# Designing a minibinder for an Oleiphilus methyl-accepting transducer domain

The target is a methyl-accepting transducer domain-containing protein from an unclassified Oleiphilus, and the sequence used may cover just one domain. The binding site lay along its helices.

Target sequence: MVEMTTTSEEVSRNAEETTNAVNSAQSEVARGVDTIRSNVSTIEQVSNEIETTSASMEQLHQESNNINNILQVILDIAEQTNLLALNAAIEAARAGEQGRGFAVVADEVRTLAKRTQDSMSEIGSVLSTLQDSSKASLDAMLACRELSQQTATQSNDTKTSLDTIEQAIDQILNMAGQIATASSEQLSVSEEISRNVTTTQALSEETANGSLFIAES

The starting binder had 71 residues and met the site with two helices.

Starting sequence: MIEEIIRAIEALKRAVRRFIESTDDPELKRKLKELLEALSEWQRGLERLAEAEAEFERRRRRGRRRGGRRR

The predicted pose of the binder on its target:
Amino acid sequence: MVEMTTTSEEVSRNAEETTNAVNSAQSEVARGVDTIRSNVSTIEQVSNEIETTSASMEQLHQESNNINNILQVILDIAEQTNLLALNAAIEAARAGEQGRGFAVVADEVRTLAKRTQDSMSEIGSVLSTLQDSSKASLDAMLACRELSQQTATQSNDTKTSLDTIEQAIDQILNMAGQIATASSEQLSVSEEISRNVTTTQALSEETANGSLFIAES
Amino acid sequence: MIEEIIRAIEALKRAVRRFIESTDDPELKRKLKELLEALSEWQRGLERLAEAEAEFERRRRRGRRRGGRRR
Repeated sequence: MVEMTTTSEEVSRNAEETTNAVNSAQSEVARGVDTIRSNVSTIEQVSNEIETTSASMEQLHQESNNINNILQVILDIAEQTNLLALNAAIEAARAGEQGRGFAVVADEVRTLAKRTQDSMSEIGSVLSTLQDSSKASLDAMLACRELSQQTATQSNDTKTSLDTIEQAIDQILNMAGQIATASSEQLSVSEEISRNVTTTQALSEETANGSLFIAES
Repeated sequence: MIEEIIRAIEALKRAVRRFIESTDDPELKRKLKELLEALSEWQRGLERLAEAEAEFERRRRRGRRRGGRRR
């Protein structure tokens, strides 16, 4: 009897400890869900930043094309200037001494046009490097967008797993409560059995004493 | 002809200035400013050429008038 009572109390205590552990697990799951929500929100912000930056890169590409068009117009005008300067030099040569001042200025203008063309070549090189760098950045951003989409899917899968764990936690909580109830009933039954054994033992002693009394008389 | 080229360079200088203001890259900005200065020097050279052409044509006309008077 004492062993049955002790076991029931131990089972009841274990059920209470189980309830406490399960409540702690429930709190951890709730924190996990909040973390996942925060992660999804962060991923959405990253996706928006990627879209904004990608739009800026496309605008840079468009502006680079506009500069290339301007450089082509300057090349065309430099060619016209070179022809103009050549014609001026020919007319100046035909005029002899009277054309010397005209020829000098014409040659100076041709030199200035050539210097402008050299400056354009330097700009073309910088622009080519910038366009290559912009393309590499855009490629990296597209890769980052794919990683963000994968991470969002993984976060949603994790949320589903946490929901399933929460359902399992609820079932364990219910089972712990049922165990506590069953343990309390076992304790009550053990006490009743203990009283019955005590009563039966007292009746057995009375019967034995009565039997002895009958035999002696 | 020269005047047409000068007007085209002025239009190009305005376009380059607008692009300088819109670009964020410091190296490109610096190179575009160098181009703007080169265009300005080219324009001034073309103005000097136009003046020299006008002076040259005036000398040729005076030469023809003096030659015409020899007849």

All structures and binding effects here were computed, not measured. Each variant was built from, and compared with, the best design so far, called the baseline.

## Leucine 49 to threonine

The binder's Leu49, on its second helix, rested against the target's Leu84, Phe102, Val105, Ala106 and Val109. Threonine weakened the predicted association. No reliable binding arrangement emerged, perhaps because threonine was too short and polar for this hydrophobic patch.

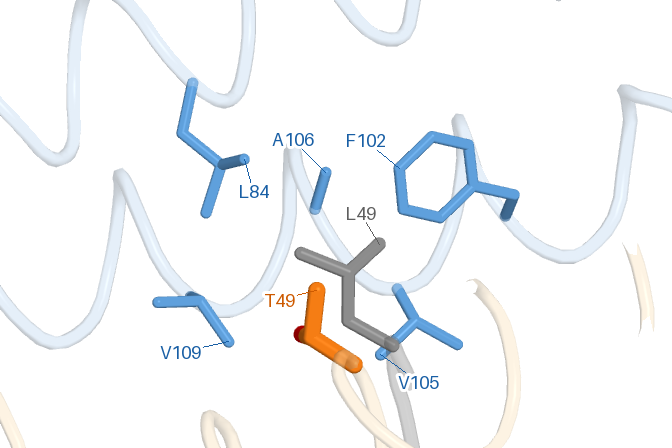
Leucine 49 (gray) to threonine (orange), with target residues in blue, including Leu84, Phe102 and Val109. Each close-up shows one of several predicted models, with close polar atoms joined by dashes; some don't hold up in repeat predictions, and the text doesn't count them.

## Arginine 59 to leucine

Farther along that helix, Arg59 only grazed the target's Gln98. This substitution left predicted binding about where it was. Leucine also just brushed Gln98, suggesting a peripheral position.

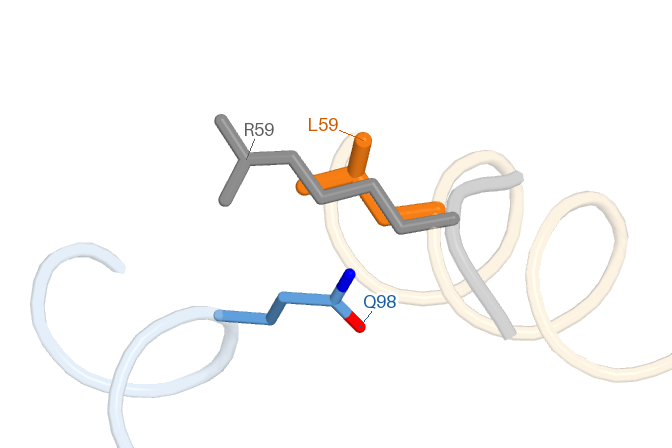
Arginine 59 to leucine, beside the target's Gln98.

## Leucine 49 to phenylalanine

Here an aromatic ring replaced the leucine facing the target's Leu84 and Phe102 patch. Computed affinity improved greatly, and this variant became the baseline. Phe49 kept leucine's partners and added the target's Ala88, so it probably filled the patch more completely.

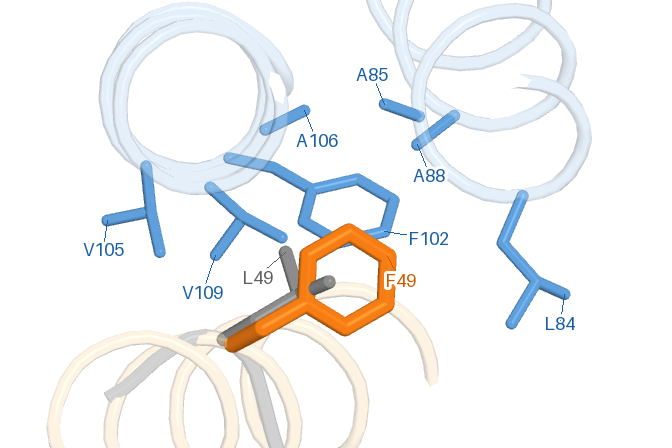
Leucine 49 to phenylalanine, with the target's Leu84, Ala88 and Phe102.

## Isoleucine 5 to leucine

On the binder's first helix, Ile5 lightly touched the target's Ile77, Gln80, Thr81 and Leu84. The variant was predicted to bind more tightly and became the baseline. Leu5 settled against Ile77 and Gln80, while the binder's Ile2 and Ala8 gained contact with the target's Leu84 and Ile77, respectively. Leucine's different branching may have seated the helix better.

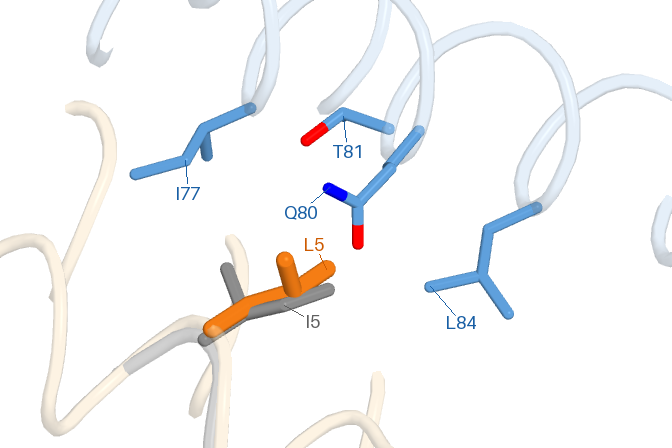
Isoleucine 5 to leucine, near the target's Ile77 and Gln80.

## Leucine 35 to methionine, arginine 48 to histidine, phenylalanine 49 to methionine

On the second helix, Leu35 touched the target's Ile74 and Ile123, Arg48 formed a salt bridge with its Glu108, and Phe49 filled the Phe102 patch. The modelled interaction was greatly weakened, with no dependable placement of the binder. Losing the charge pair or the ring could have mattered, but the effects could not be separated.

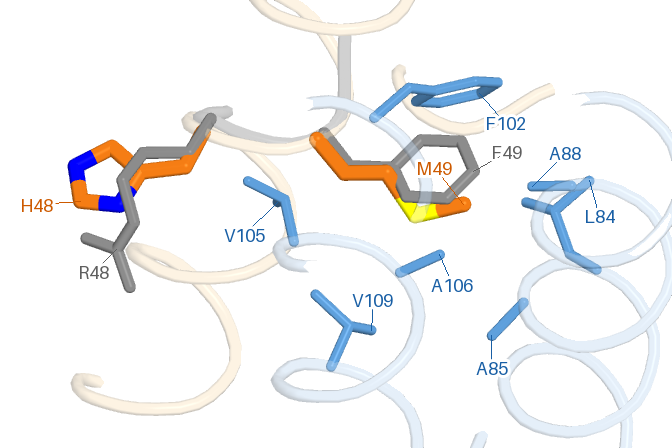
Phenylalanine 49 to methionine and arginine 48 to histidine, with the target's Leu84, Phe102 and Val109.

## Phenylalanine 56 to arginine

Late in the second helix, Phe56 lay against the target's Glu91, Ala95, Gly99 and Phe102. Arginine was predicted to reduce affinity sharply, and the binder's position became uncertain. A flat ring probably covered the small alanine and glycine better than a flexible, charged chain could, despite the nearby glutamate.

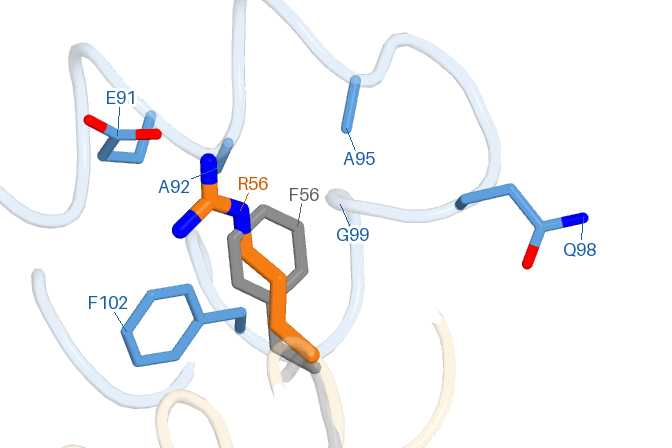
Phenylalanine 56 to arginine, overlaid on the earlier pose, with the target's Glu91, Ala95, Gly99 and Phe102.

## Leucine 28 to glutamate

Near the start of the second helix, Leu28 contacted the target's Val126 and Leu127. Glutamate weakened the predicted association considerably. It kept only Val126, and the binder's Lys31 lost its salt bridge with the target's Glu122. A charge was probably costly against this nonpolar surface.

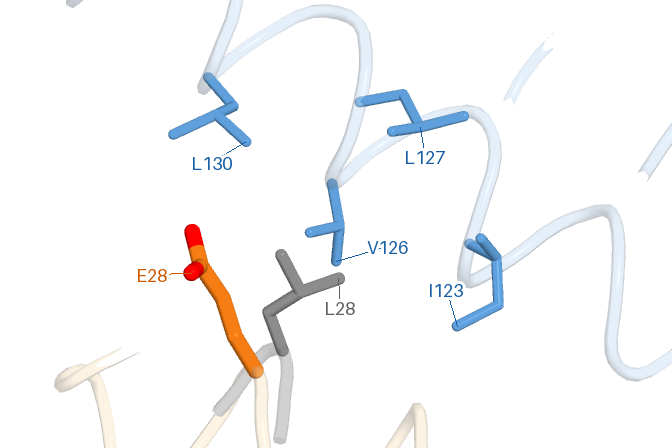
Leucine 28 to glutamate, facing the target's Val126 and Leu127.

## Isoleucine 9 to valine

The first helix's Ile9 leaned on the target's Ile77. Shortening it made little difference to predicted binding. Valine scarcely reached Ile77, suggesting that this contact was dispensable.

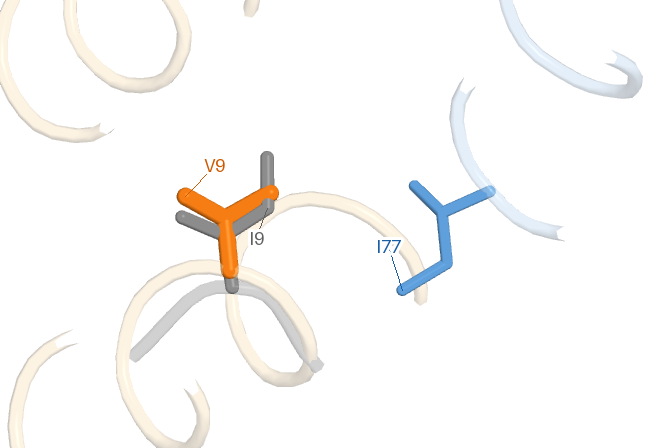
Isoleucine 9 to valine, beside the target's Ile77.

## Leucine 12 to methionine, glycine 45 to phenylalanine, arginine 48 to phenylalanine

The binder's Leu12 met the target's Ile70, Val73 and Ile74, Gly45 skimmed its Val105, Val109 and Leu112, and Arg48 paired with its Glu108. Computed affinity declined steeply, and no trustworthy complex emerged. Crowding at position 45 or the missing salt bridge might explain this, though no substitution was tested alone.

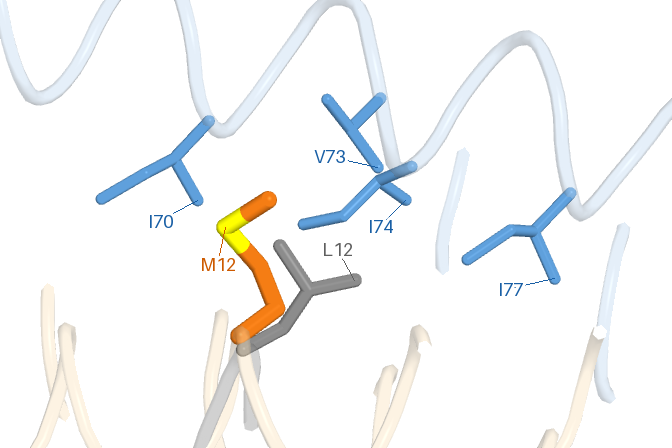
Leucine 12 to methionine, overlaid on the earlier pose, with the target's Ile70, Val73 and Ile74.

## Leucine 5 to histidine, alanine 8 to phenylalanine, phenylalanine 49 to tyrosine

The binder's Leu5 and Ala8 shared the target's Ile77, with Leu5 also touching Gln80, while Phe49 occupied the Phe102 patch. Predicted binding was comparable to the baseline's. His5 and Phe8 both touched Ile77, and His5 hydrogen-bonded to Gln80. Tyr49 kept much of the patch but lost the target's Leu84 and Val105, so gains and losses may have cancelled.

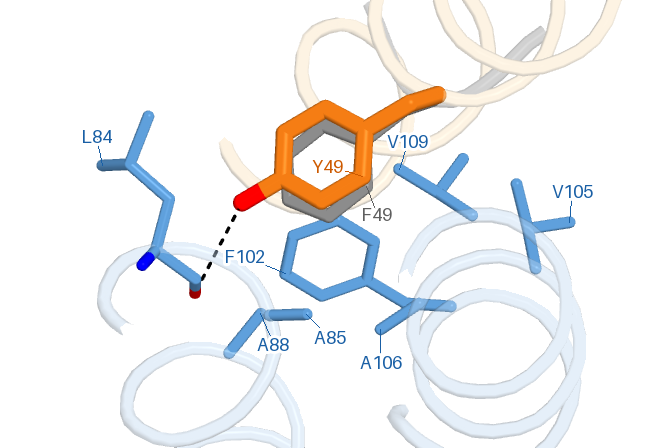
Phenylalanine 49 to tyrosine, with the target's Leu84, Ala88, Phe102 and Val105.

## Alanine 8 to valine

The binder's small Ala8 sat against the target's Ile77. With valine, the modelled interaction was preserved. The contact stayed the same, so the extra bulk apparently found nothing useful to fill.

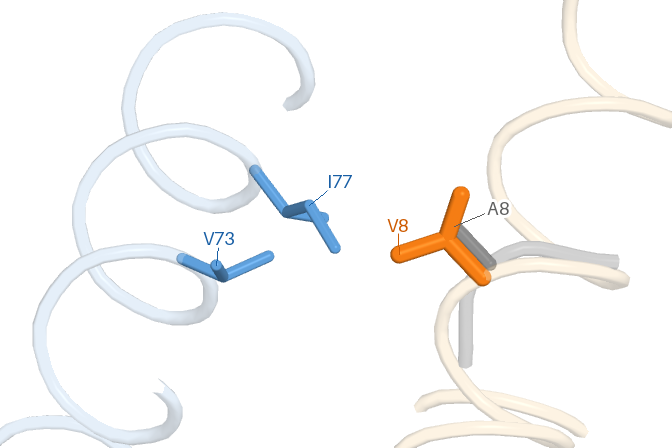
Alanine 8 to valine, near the target's Val73 and Ile77.

## Phenylalanine 49 to threonine

The binder's Phe49 spanned the target's patch from Leu84 and Ala88 to Val109. Threonine was predicted to cut affinity severely. Again the binder could not be placed reliably, supporting the idea that this position needed a sizeable, mostly nonpolar side chain.

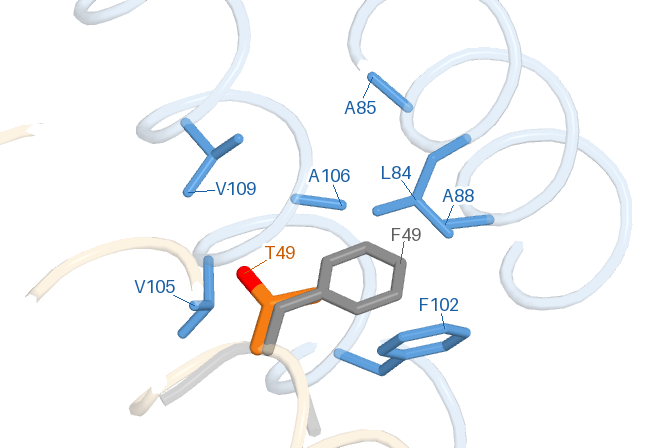
Phenylalanine 49 to threonine, with the target's Leu84, Ala88, Phe102 and Val109.

## Tryptophan 42 to methionine

Midway along the second helix, Trp42 touched the target's Ile77, Ala78, Thr81, Leu112, Ala113 and Thr116. Methionine greatly weakened the predicted association. It lost Ile77 and Ala78, and contacts shifted elsewhere along both binder helices. Its flexible chain may have fitted this hollow poorly.

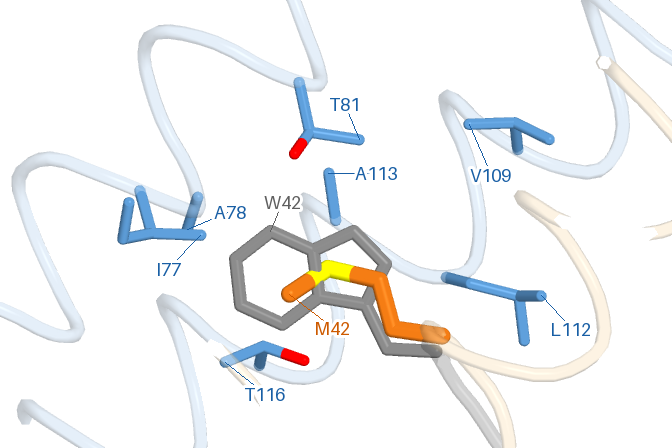
Tryptophan 42 to methionine, among the target's Ile77, Thr81, Leu112 and Thr116.

## Aspartate 25 to asparagine, tryptophan 42 to leucine, phenylalanine 49 to leucine

The binder's loop residue Asp25 brushed the target's Val126, Trp42 filled the hollow by its Thr81 and Leu112, and Phe49 covered its Phe102 patch. Together, the substitutions boosted predicted binding and were carried forward as the baseline.

Asn25 grazed the target's Leu130, Leu42 touched its Thr81, Leu112 and Ala113, and Leu49 gave up its Leu84 and Ala88. The contacts did not explain the gain: the shifts elsewhere matched those seen with Met42, and leucine had earlier trailed phenylalanine at position 49. The substitutions may have depended on one another, and none could be credited individually.

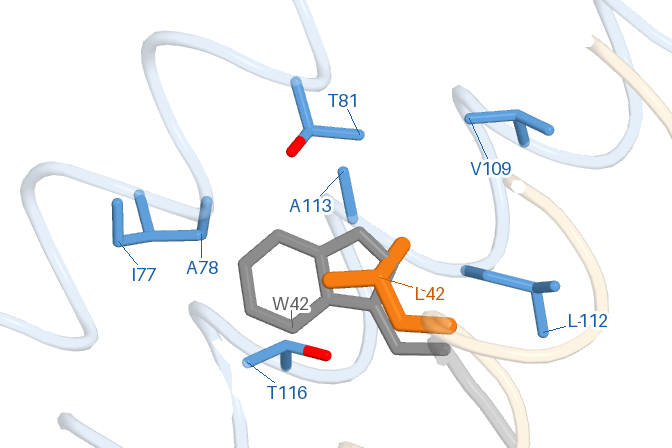
Tryptophan 42 to leucine, among the target's Thr81, Leu112 and Ala113.

## Leucine 5 to glutamate

The binder's Leu5 rested on the target's Ile77 and Gln80. With glutamate, computed affinity was on par with the baseline. Glu5 lost Ile77 but kept Gln80 and hydrogen-bonded to the target's Thr81, which may have compensated.

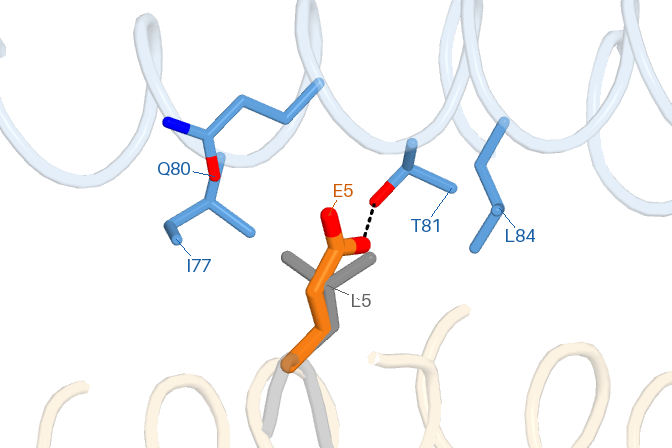
Leucine 5 to glutamate, near the target's Ile77, Gln80 and Thr81.

## Leucine 12 to lysine, leucine 42 to alanine, arginine 59 to glutamine

The binder's Leu12 touched the target's Val73 and Ile74, Leu42 met its Thr81, Leu112 and Ala113, and Arg59 skimmed its Gln98. This variant was predicted to bind more loosely. Lys12 and Gln59 kept their predecessors' partners, while Ala42 only brushed the target's Leu112 and Thr116. An underfilled hollow or a charge against nonpolar residues could have been responsible.

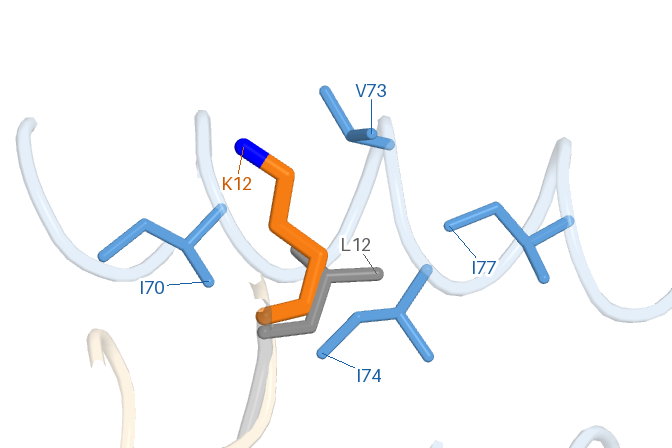
Leucine 12 to lysine, beside the target's Val73 and Ile74.

## Methionine 1 to aspartate, threonine 23 to alanine, arginine 59 to alanine

The binder's Met1 and Arg59 grazed the target's Leu84 and Gln98, respectively, while Thr23, in a loop, had no lasting contact. The modelled interaction was essentially unchanged. Asp1 still brushed Leu84 and neither alanine engaged the target, consistent with marginal roles.

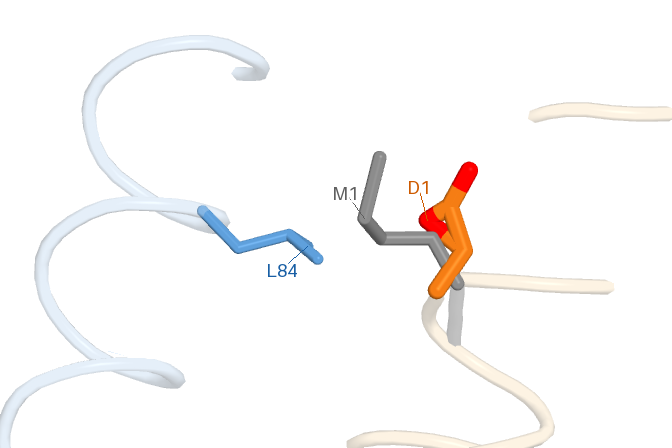
Methionine 1 to aspartate, near the target's Leu84.

## Alanine 15 to arginine

On the first helix, Ala15 contacted the target's Ile70. Arginine was predicted to be neutral for affinity. It kept that contact, perhaps through its nonpolar stem, with the charge pointing toward solvent.

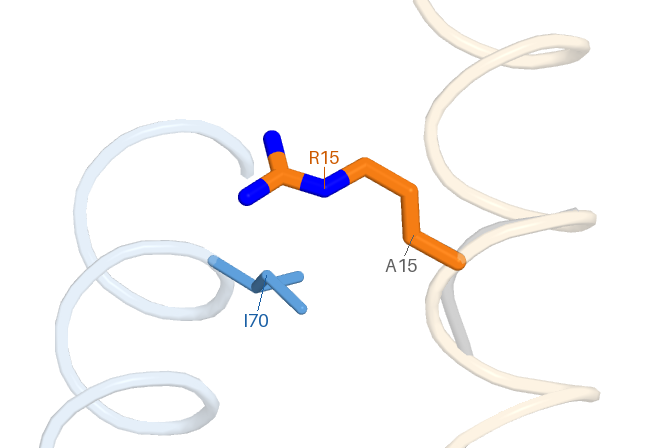
Alanine 15 to arginine, beside the target's Ile70.

## What this target wants from a binder

The best design carried isoleucine 5 to leucine, aspartate 25 to asparagine and tryptophan 42 to leucine, with position 49 back at leucine. It was predicted to bind far better than the start, with a confidently modelled interface.

Final sequence: MIEELIRAIEALKRAVRRFIESTDNPELKRKLKELLEALSELQRGLERLAEAEAEFERRRRRGRRRGGRRR

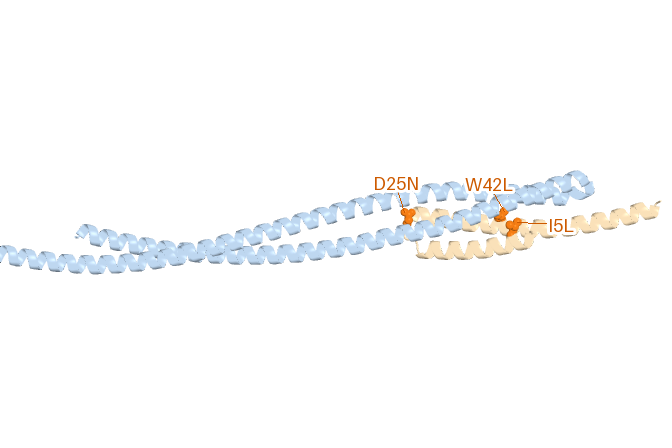
The final complex, with the target pale blue, the binder pale orange and side chains differing from the start as orange spheres.

The predictions favored a nonpolar face along the binder's second helix: leucine at 28 against the target's Val126 and Leu127, phenylalanine at 56 over its Ala95, Gly99 and Phe102, and a substantial hydrophobic residue at 49. Phenylalanine beat leucine at 49 alongside Trp42, yet the best design paired Leu49 with Leu42 and Asn25, so these positions are best evaluated together.

On the first helix, the models preferred leucine to isoleucine at 5, although polar residues that hydrogen-bonded to the target were tolerated. Binder positions 8, 9, 15 and 59 accepted the changes tried. The best design retained salt bridges from its Lys31, Arg48 and Arg60 to the target's Glu122, Glu108 and Glu91, respectively, though their individual value was never isolated.

The predictions argued against threonine at 49, glutamate at 28, arginine at 56 and methionine alone at 42. Alanine at 42, phenylalanine at 45 and replacements at 12, 35 or 48 also warrant caution, but they fared poorly only in combinations and were never tested singly.